The target was the PilZ domain of the flagellar brake protein YcgR 1 from Dechloromonas aromatica.

Target sequence: QRREFFRLESSSAHPILCRIAMEAPEGTLKTFEWNVADISGGGLSLNAPTSLINDCQRDALFKNSRLDIPGEGVLLVNLRVRKTSEFSAENGQHYLRVGCEFVELPGSRLAMIERYIA

Starting antibody Fv, numbered sequentially along each chain: VH: EVQLVQSGAEVKKPGASVKVSCKASGYTLTDYAMHWVRQAPGQGLEWIGGIRTKYGATKYRQKFQGRVTMTADTSTSTVYMELSSLRSEDTAVYYCARGGSPKSYWDLGGNIDVWGQGTLVTVSS VL: DVQVTQSPSSLSASVGDRVTITCRSSQSQEDSDLAIITSWYLHKPGKAPQLLIYEDSKRASGVPDRFSGSGSGTDFTLTISSLQPEDFATYYCMQTYGYINTFGQGTKVEIK

Predicted structure:
Amino acid sequence: QRREFFRLESSSAHPILCRIAMEAPEGTLKTFEWNVADISGGGLSLNAPTSLINDCQRDALFKNSRLDIPGEGVLLVNLRVRKTSEFSAENGQHYLRVGCEFVELPGSRLAMIERYIA
Amino acid sequence: EVQLVQSGAEVKKPGASVKVSCKASGYTLTDYAMHWVRQAPGQGLEWIGGIRTKYGATKYRQKFQGRVTMTADTSTSTVYMELSSLRSEDTAVYYCARGGSPKSYWDLGGNIDVWGQGTLVTVSS
Amino acid sequence: DVQVTQSPSSLSASVGDRVTITCRSSQSQEDSDLAIITSWYLHKPGKAPQLLIYEDSKRASGVPDRFSGSGSGTDFTLTISSLQPEDFATYYCMQTYGYINTFGQGTKVEIK
Repeated sequence: QRREFFRLESSSAHPILCRIAMEAPEGTLKTFEWNVADISGGGLSLNAPTSLINDCQRDALFKNSRLDIPGEGVLLVNLRVRKTSEFSAENGQHYLRVGCEFVELPGSRLAMIERYIA
Repeated sequence: EVQLVQSGAEVKKPGASVKVSCKASGYTLTDYAMHWVRQAPGQGLEWIGGIRTKYGATKYRQKFQGRVTMTADTSTSTVYMELSSLRSEDTAVYYCARGGSPKSYWDLGGNIDVWGQGTLVTVSS
Repeated sequence: DVQVTQSPSSLSASVGDRVTITCRSSQSQEDSDLAIITSWYLHKPGKAPQLLIYEDSKRASGVPDRFSGSGSGTDFTLTISSLQPEDFATYYCMQTYGYINTFGQGTKVEIK
């Protein structure tokens, strides 16, 4: 039997932002602010620029990302990329949909996420 | 053109209340939070609390809980802060200040970018 | 509530000097589920405070490149790479934790 998390899709009325930090090969830090397309207790997906496809490959690790959950605050999460696909939005813009899992998420942070989803 | 214009200086006796107004122009009030910050003579800045103007939800620093009330009137684009049971240590310049980002409904980044001119409240016998 | 300590409380410097101000949180990031987010303000007597840095390191609109913010965990710094005459003021960090904002006690930067 497959375990599934309840998944909430974000909307313009309840936007969710995630601030991503990536370490460049030279050791400098690159940061981005992306919209969260959907979120569950197991992970989230992000809308990223297509220019960053090489940075969003499977198993890329986004340590210490800042997940801005309305009503709860800014949670610290570690994210591992599981799947990245290109898609077209209704307005014709092209995005990457970056599907991520949470890495070893503490139970207290999981509770905060599940409370928001409910 | 974004402006916050506050009501004028007030002189109050201990035990009274004061209500300071803050009129916003040049932007849509409900797109941003409003914060209140004070500075007593010779002291640093002190955050009092904030209000999410769209829904009226408030957060106050614990020392002010029970004495402060913040409200917003979207029809006049005006935010109010009322501080009750005034004491001499409440003498300060009180600022309203806009927080947040148009992209984020929740201002959690410390982006308090536009400040009112300040309102001096003097509490004396 | 987070307690916030700035150091130094005051400093004397000359035009052209490099100035560093430190903001320390009483809350350890390791012990918290929520981020501790730092911003920096400049305040001159008779004027409203001015935002310099938000979200730890982002410069506000119109703020010169000589101002930079850095740090993580409990220790954050504001650096002024080459002090200008208009930079003599009192500087405040503010830390955001959840929805509560806490100012440091301030650092007065005076002309030597």

All structures and binding outcomes described here were computed, and none was measured.

The first round combined heavy-chain G99S + L108A, both in CDR-H3. The pair was predicted to be beneficial and became the reference, the best design so far and the basis for the next comparison. Heavy-chain L108 had rested against target V74, whereas the smaller alanine only grazed target D68 and V74. Position 99 made no lasting target contact as either glycine or serine. These contacts did not explain the gain, and neither replacement could be credited alone.

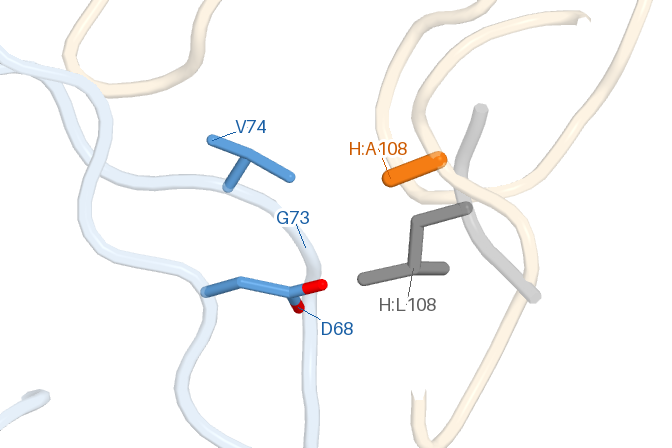
Heavy-chain L108A, with the old side chain in gray, the new one in orange, and target D68, G73 and V74 in blue. In every panel, a dashed line is a polar contact in that particular model; the text counts only contacts that most of the models share.

Heavy-chain D107N, in the second round, was predicted to be neutral and left the reference unchanged. Neither the aspartate nor its uncharged counterpart engaged the target steadily from this CDR-H3 position, which suggested that the charge mattered little. Light-chain S32 and I37 lost contacts with target R109 and R66, respectively, at no evident cost.

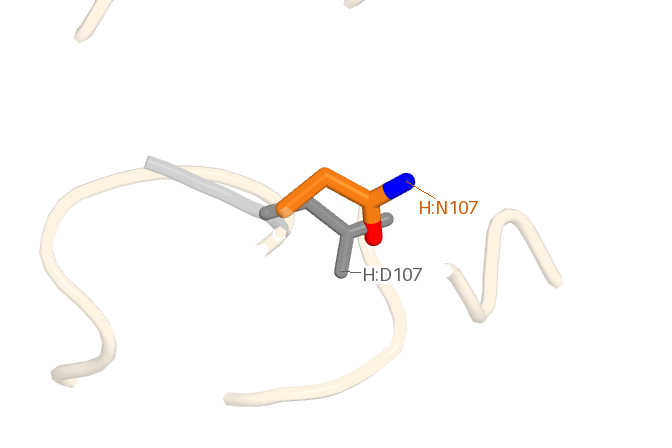
Heavy-chain D107N, with no target residue near enough to be drawn.

Round three introduced light-chain L34M in CDR-L1, which was inferior by the score and was discarded. Methionine lay against target G73, V74 and L75 just as leucine had. Nearby, however, light-chain A35 lost target L76 and light-chain I37 lost target R66, so the flexible, unbranched side chain may have disturbed the seating of the loop.

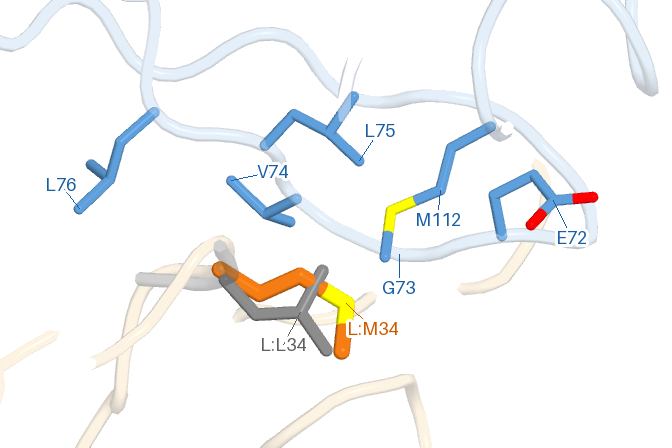
Light-chain L34M beside target E72, G73, V74, L75, L76 and M112.

In round four, light-chain K58I was superior by the score and entered the reference. The CDR-L2 lysine had held its positive charge close to target R19, while isoleucine merely brushed target R19 and T31. Light-chain E55 also gained a salt bridge to target R66, although the backbone of light-chain S32 lost its hydrogen bond to target R109. Relief of charge repulsion seemed a likelier cause than new packing.

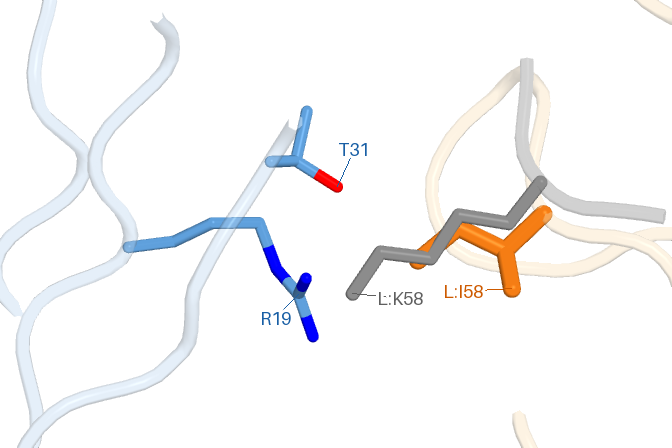
Light-chain K58I with target R19 and T31.

The fifth round tested light-chain L34F, which was predicted to be neutral and was not retained. Leucine touched target G73 and L75 in this reference, and the aromatic ring also reached target E72, V74 and M112. The bridge from light-chain E55 to target R66 disappeared, perhaps offsetting the broader packing. Like methionine, phenylalanine offered no advantage over leucine.

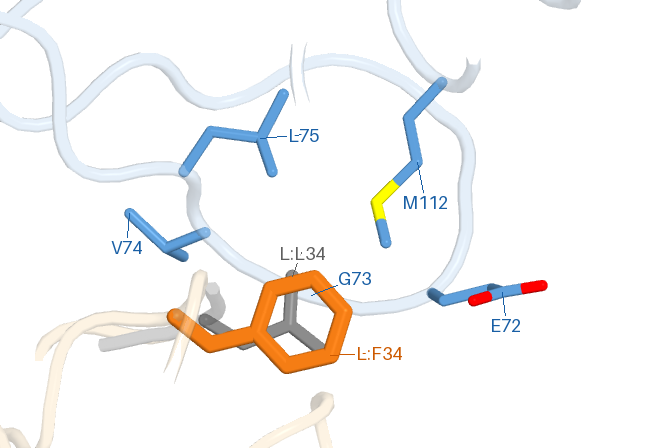
Light-chain L34F among target E72, G73, V74, L75 and M112.

Light-chain D33W, in round six, was predicted to be strongly deleterious and was rejected. This CDR-L1 aspartate had formed a backbone-to-backbone hydrogen bond with target L76, on a strand. On a target helix, it had hydrogen-bonded to S108 and lain against R109 in a salt bridge. The tryptophan variant could not be placed reliably on the target, so its contacts were unknown. A bulky, uncharged ring presumably suited this polar site poorly.

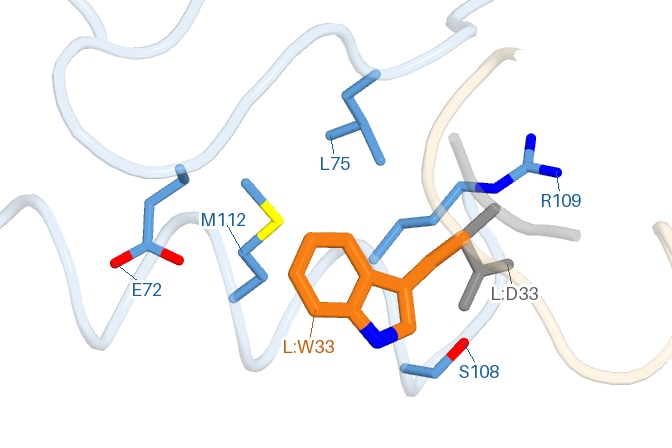
Light-chain D33W with target E72, L75, S108, R109 and M112.

Round seven made the CDR-H3 replacement heavy-chain K103R, which was slightly superior by the score and was carried forward. Lysine had only leaned on target L17. Arginine kept that contact and added a salt bridge to target E33 and a hydrogen bond to target N35, plausibly because its broad guanidinium group could serve both strand residues. Light-chain Y99 also gained contact with target E72 and V74.

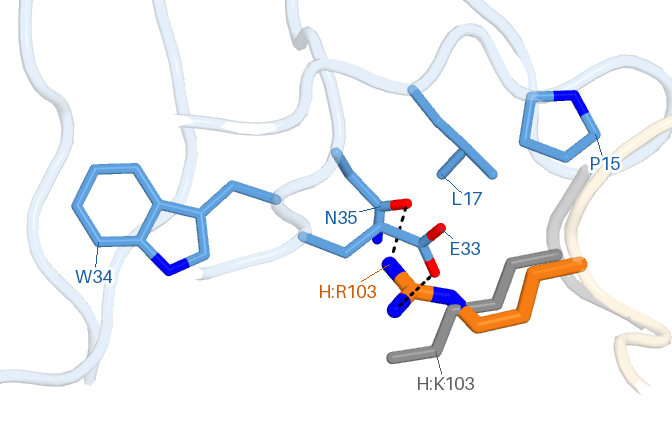
Heavy-chain K103R near target P15, L17, E33, W34 and N35.

With light-chain D33P, the eighth round gave a design inferior by the score, and the reference stood. Proline lay against target R109 and M112 but lost the aspartate's hydrogen bonds and salt bridge, as expected of a residue with neither a backbone NH nor a carboxylate. Other light-chain contacts with target R66 and V74 also lapsed. Together with the tryptophan result, this implied that nonpolar bulk was a poor substitute for the polar bonds.

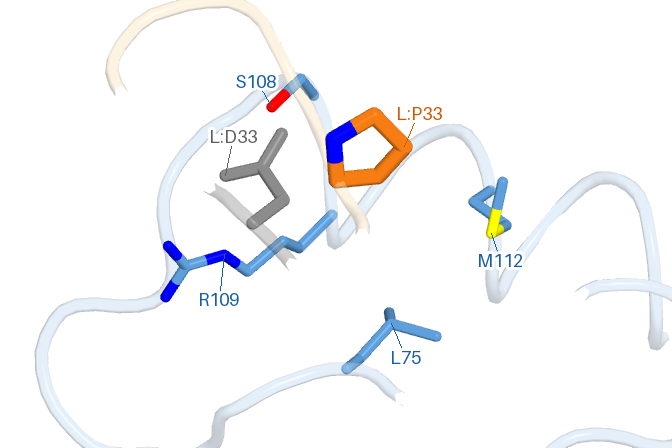
Light-chain D33P beside target L75, S108, R109 and M112.

The ninth round reversed a charge through heavy-chain R103D, which was predicted to be deleterious and was dropped. Aspartate only skimmed target P15 and L17, and the arginine's bonds to target E33 and N35 were gone. Neighbouring heavy-chain S104 also lost its hydrogen bond to target D68. A short acidic side chain appeared ill matched to a surface that already carried carboxylates.

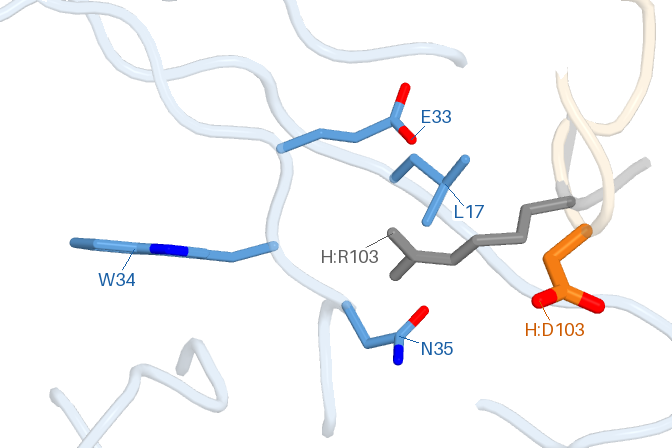
Heavy-chain R103D with target L17, E33, W34 and N35.

In round ten, light-chain D56A was far inferior by the score and was set aside. The CDR-L2 aspartate had formed a salt bridge with target R66, whereas alanine had no persistent partner. Heavy-chain R103 and S104 also lost their hydrogen bonds to target N35 and D68, so the bridge may have helped to position the wider interface.

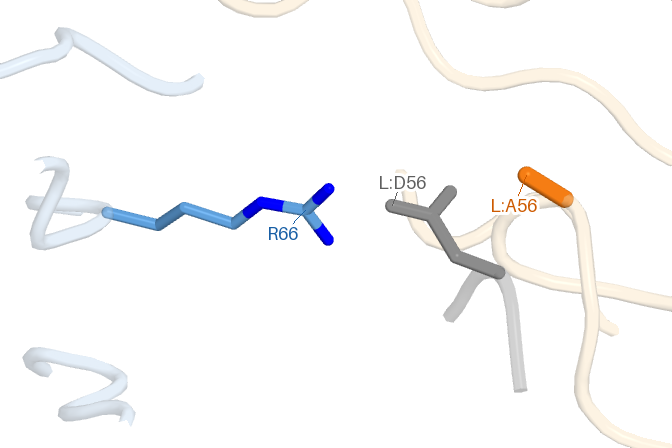
Light-chain D56A and target R66.

Light-chain I37Q followed in round eleven, was predicted to be strongly deleterious, and was not kept. In CDR-L1, isoleucine had fitted against target R66 and V74. Glutamine still touched that arginine and even hydrogen-bonded to it, but no longer met the valine. The backbone bond from light-chain D33 to target L76 and the bridge from light-chain E55 to target R66 were lost too. Hydrophobic packing here was apparently worth more than an added hydrogen bond.

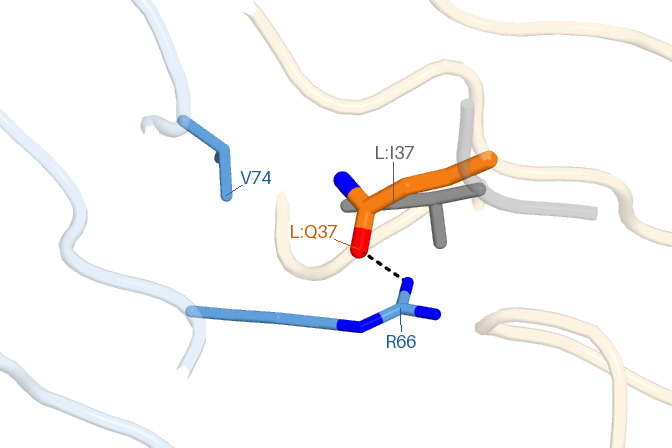
Light-chain I37Q next to target R66 and V74.

Round twelve examined heavy-chain R103T, which was inferior by the score, so arginine stayed. Threonine rested on target P15 and L17 without bonding to target E33 or N35. The heavy chain gained hydrogen bonds to target A13 and H14, but its S104 released target D68. As with aspartate, the result suggested that this position benefited from length and positive charge.

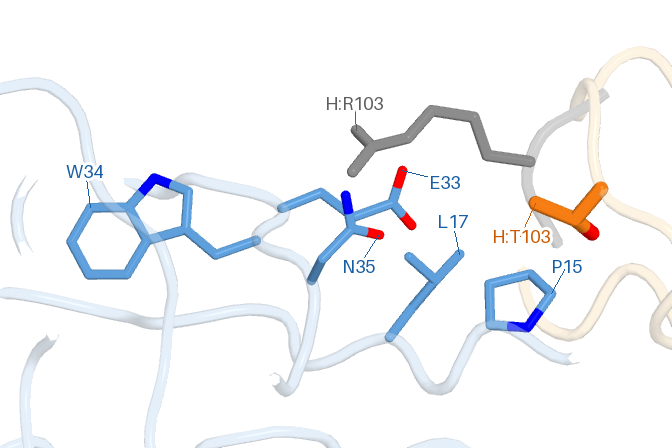
Heavy-chain R103T among target P15, L17, E33, W34 and N35.

Heavy-chain K59Q, in round thirteen, was predicted to be deleterious and was not adopted. The CDR-H2 lysine had only glancing contact with target G71, and glutamine had no stable contact at all. So small a local change hardly explained the outcome, although heavy-chain R103 lost its contacts with target L17 and N35, which hinted at an indirect effect.

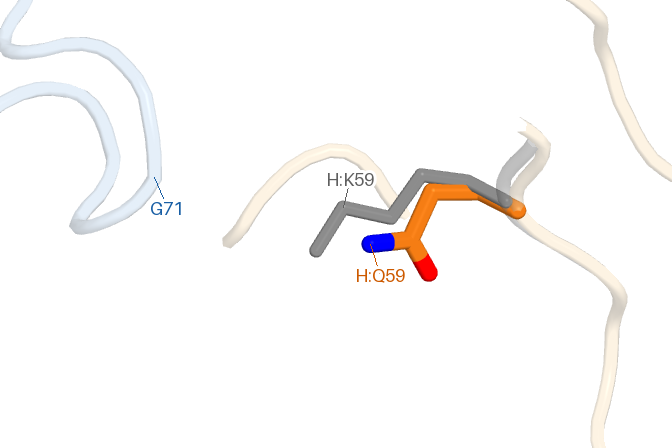
Heavy-chain K59Q and target G71.

In round fourteen, heavy-chain S104G was inferior by the score, and the reference was unchanged. The CDR-H3 serine had hydrogen-bonded to target D68, whereas glycine lay loosely by target A13 and H14. Heavy-chain R103 gained a salt bridge to target D68 but left target L17 and N35. Losing the hydroxyl and adding backbone flexibility may have allowed a less favorable arrangement.

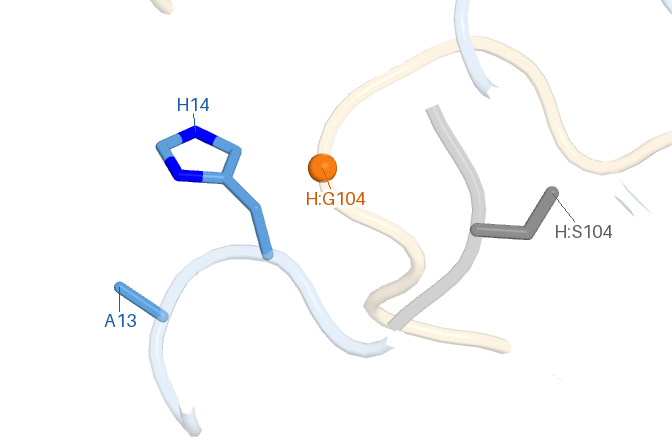
Heavy-chain S104G near target A13 and H14, with the old binder laid onto the new pose.

Round fifteen repeated light-chain D33W, now alongside heavy-chain R103, and it was again predicted to be strongly deleterious and rejected. The aspartate had still bonded to target L76, S108 and R109, while tryptophan yielded no dependable model of the complex. The arginine's added contacts evidently could not compensate.

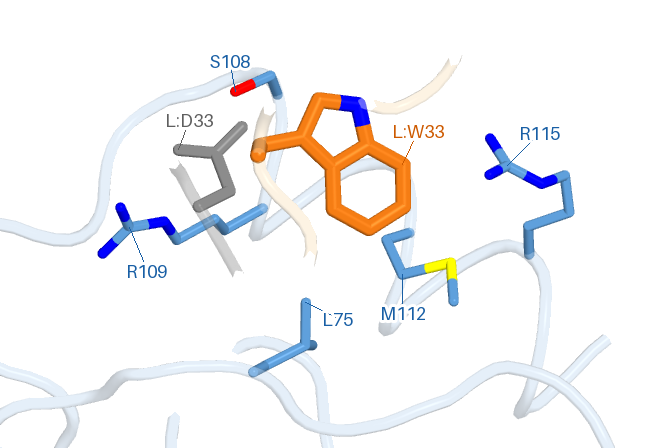
Light-chain D33W with target L75, S108, R109, M112 and R115.

The best design was therefore the reference from round seven, carrying heavy-chain G99S + K103R + L108A and light-chain K58I. It was far superior to the start by the score, and its interface was modelled with moderate confidence.

Final sequence: VH: EVQLVQSGAEVKKPGASVKVSCKASGYTLTDYAMHWVRQAPGQGLEWIGGIRTKYGATKYRQKFQGRVTMTADTSTSTVYMELSSLRSEDTAVYYCARSGSPRSYWDAGGNIDVWGQGTLVTVSS VL: DVQVTQSPSSLSASVGDRVTITCRSSQSQEDSDLAIITSWYLHKPGKAPQLLIYEDSIRASGVPDRFSGSGSGTDFTLTISSLQPEDFATYYCMQTYGYINTFGQGTKVEIK

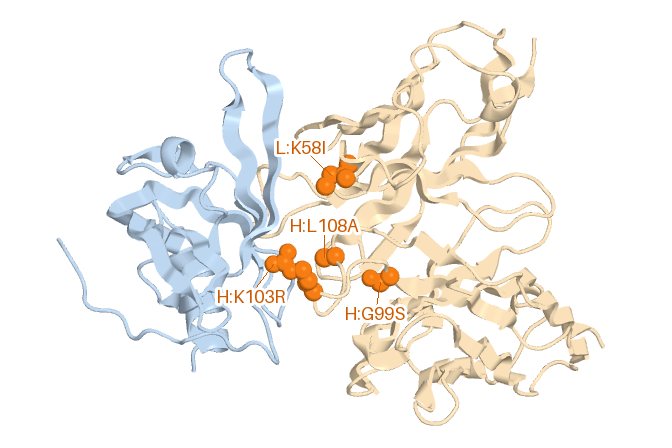
The whole final complex, with the target in pale blue, the binder in pale orange, and side chains that differ from the start as orange spheres.

The predictions favored a binder whose CDR-L1 lay along target G73 to L76, held by backbone hydrogen bonds from light-chain D33 and A35. Branched hydrophobic side chains suited light-chain positions 34 and 37, with phenylalanine tolerated at 34. Around this patch, the target's arginines were paired with acids: light-chain D33 with target R109, light-chain D56 with target R66, and light-chain E55, which was never varied, with target R19 and R66. In the heavy chain, the predictions preferred arginine at 103, facing target E33 and N35, serine at 104, facing target D68, and, for less clear reasons, lysine at 59. They disfavored lysine at light-chain 58 beside target R19, methionine at light-chain 34, proline at light-chain 33 and short side chains at heavy-chain 103. The largest predicted penalties came from placing tryptophan at light-chain 33, removing the acid at light-chain 56 and making light-chain 37 polar with glutamine.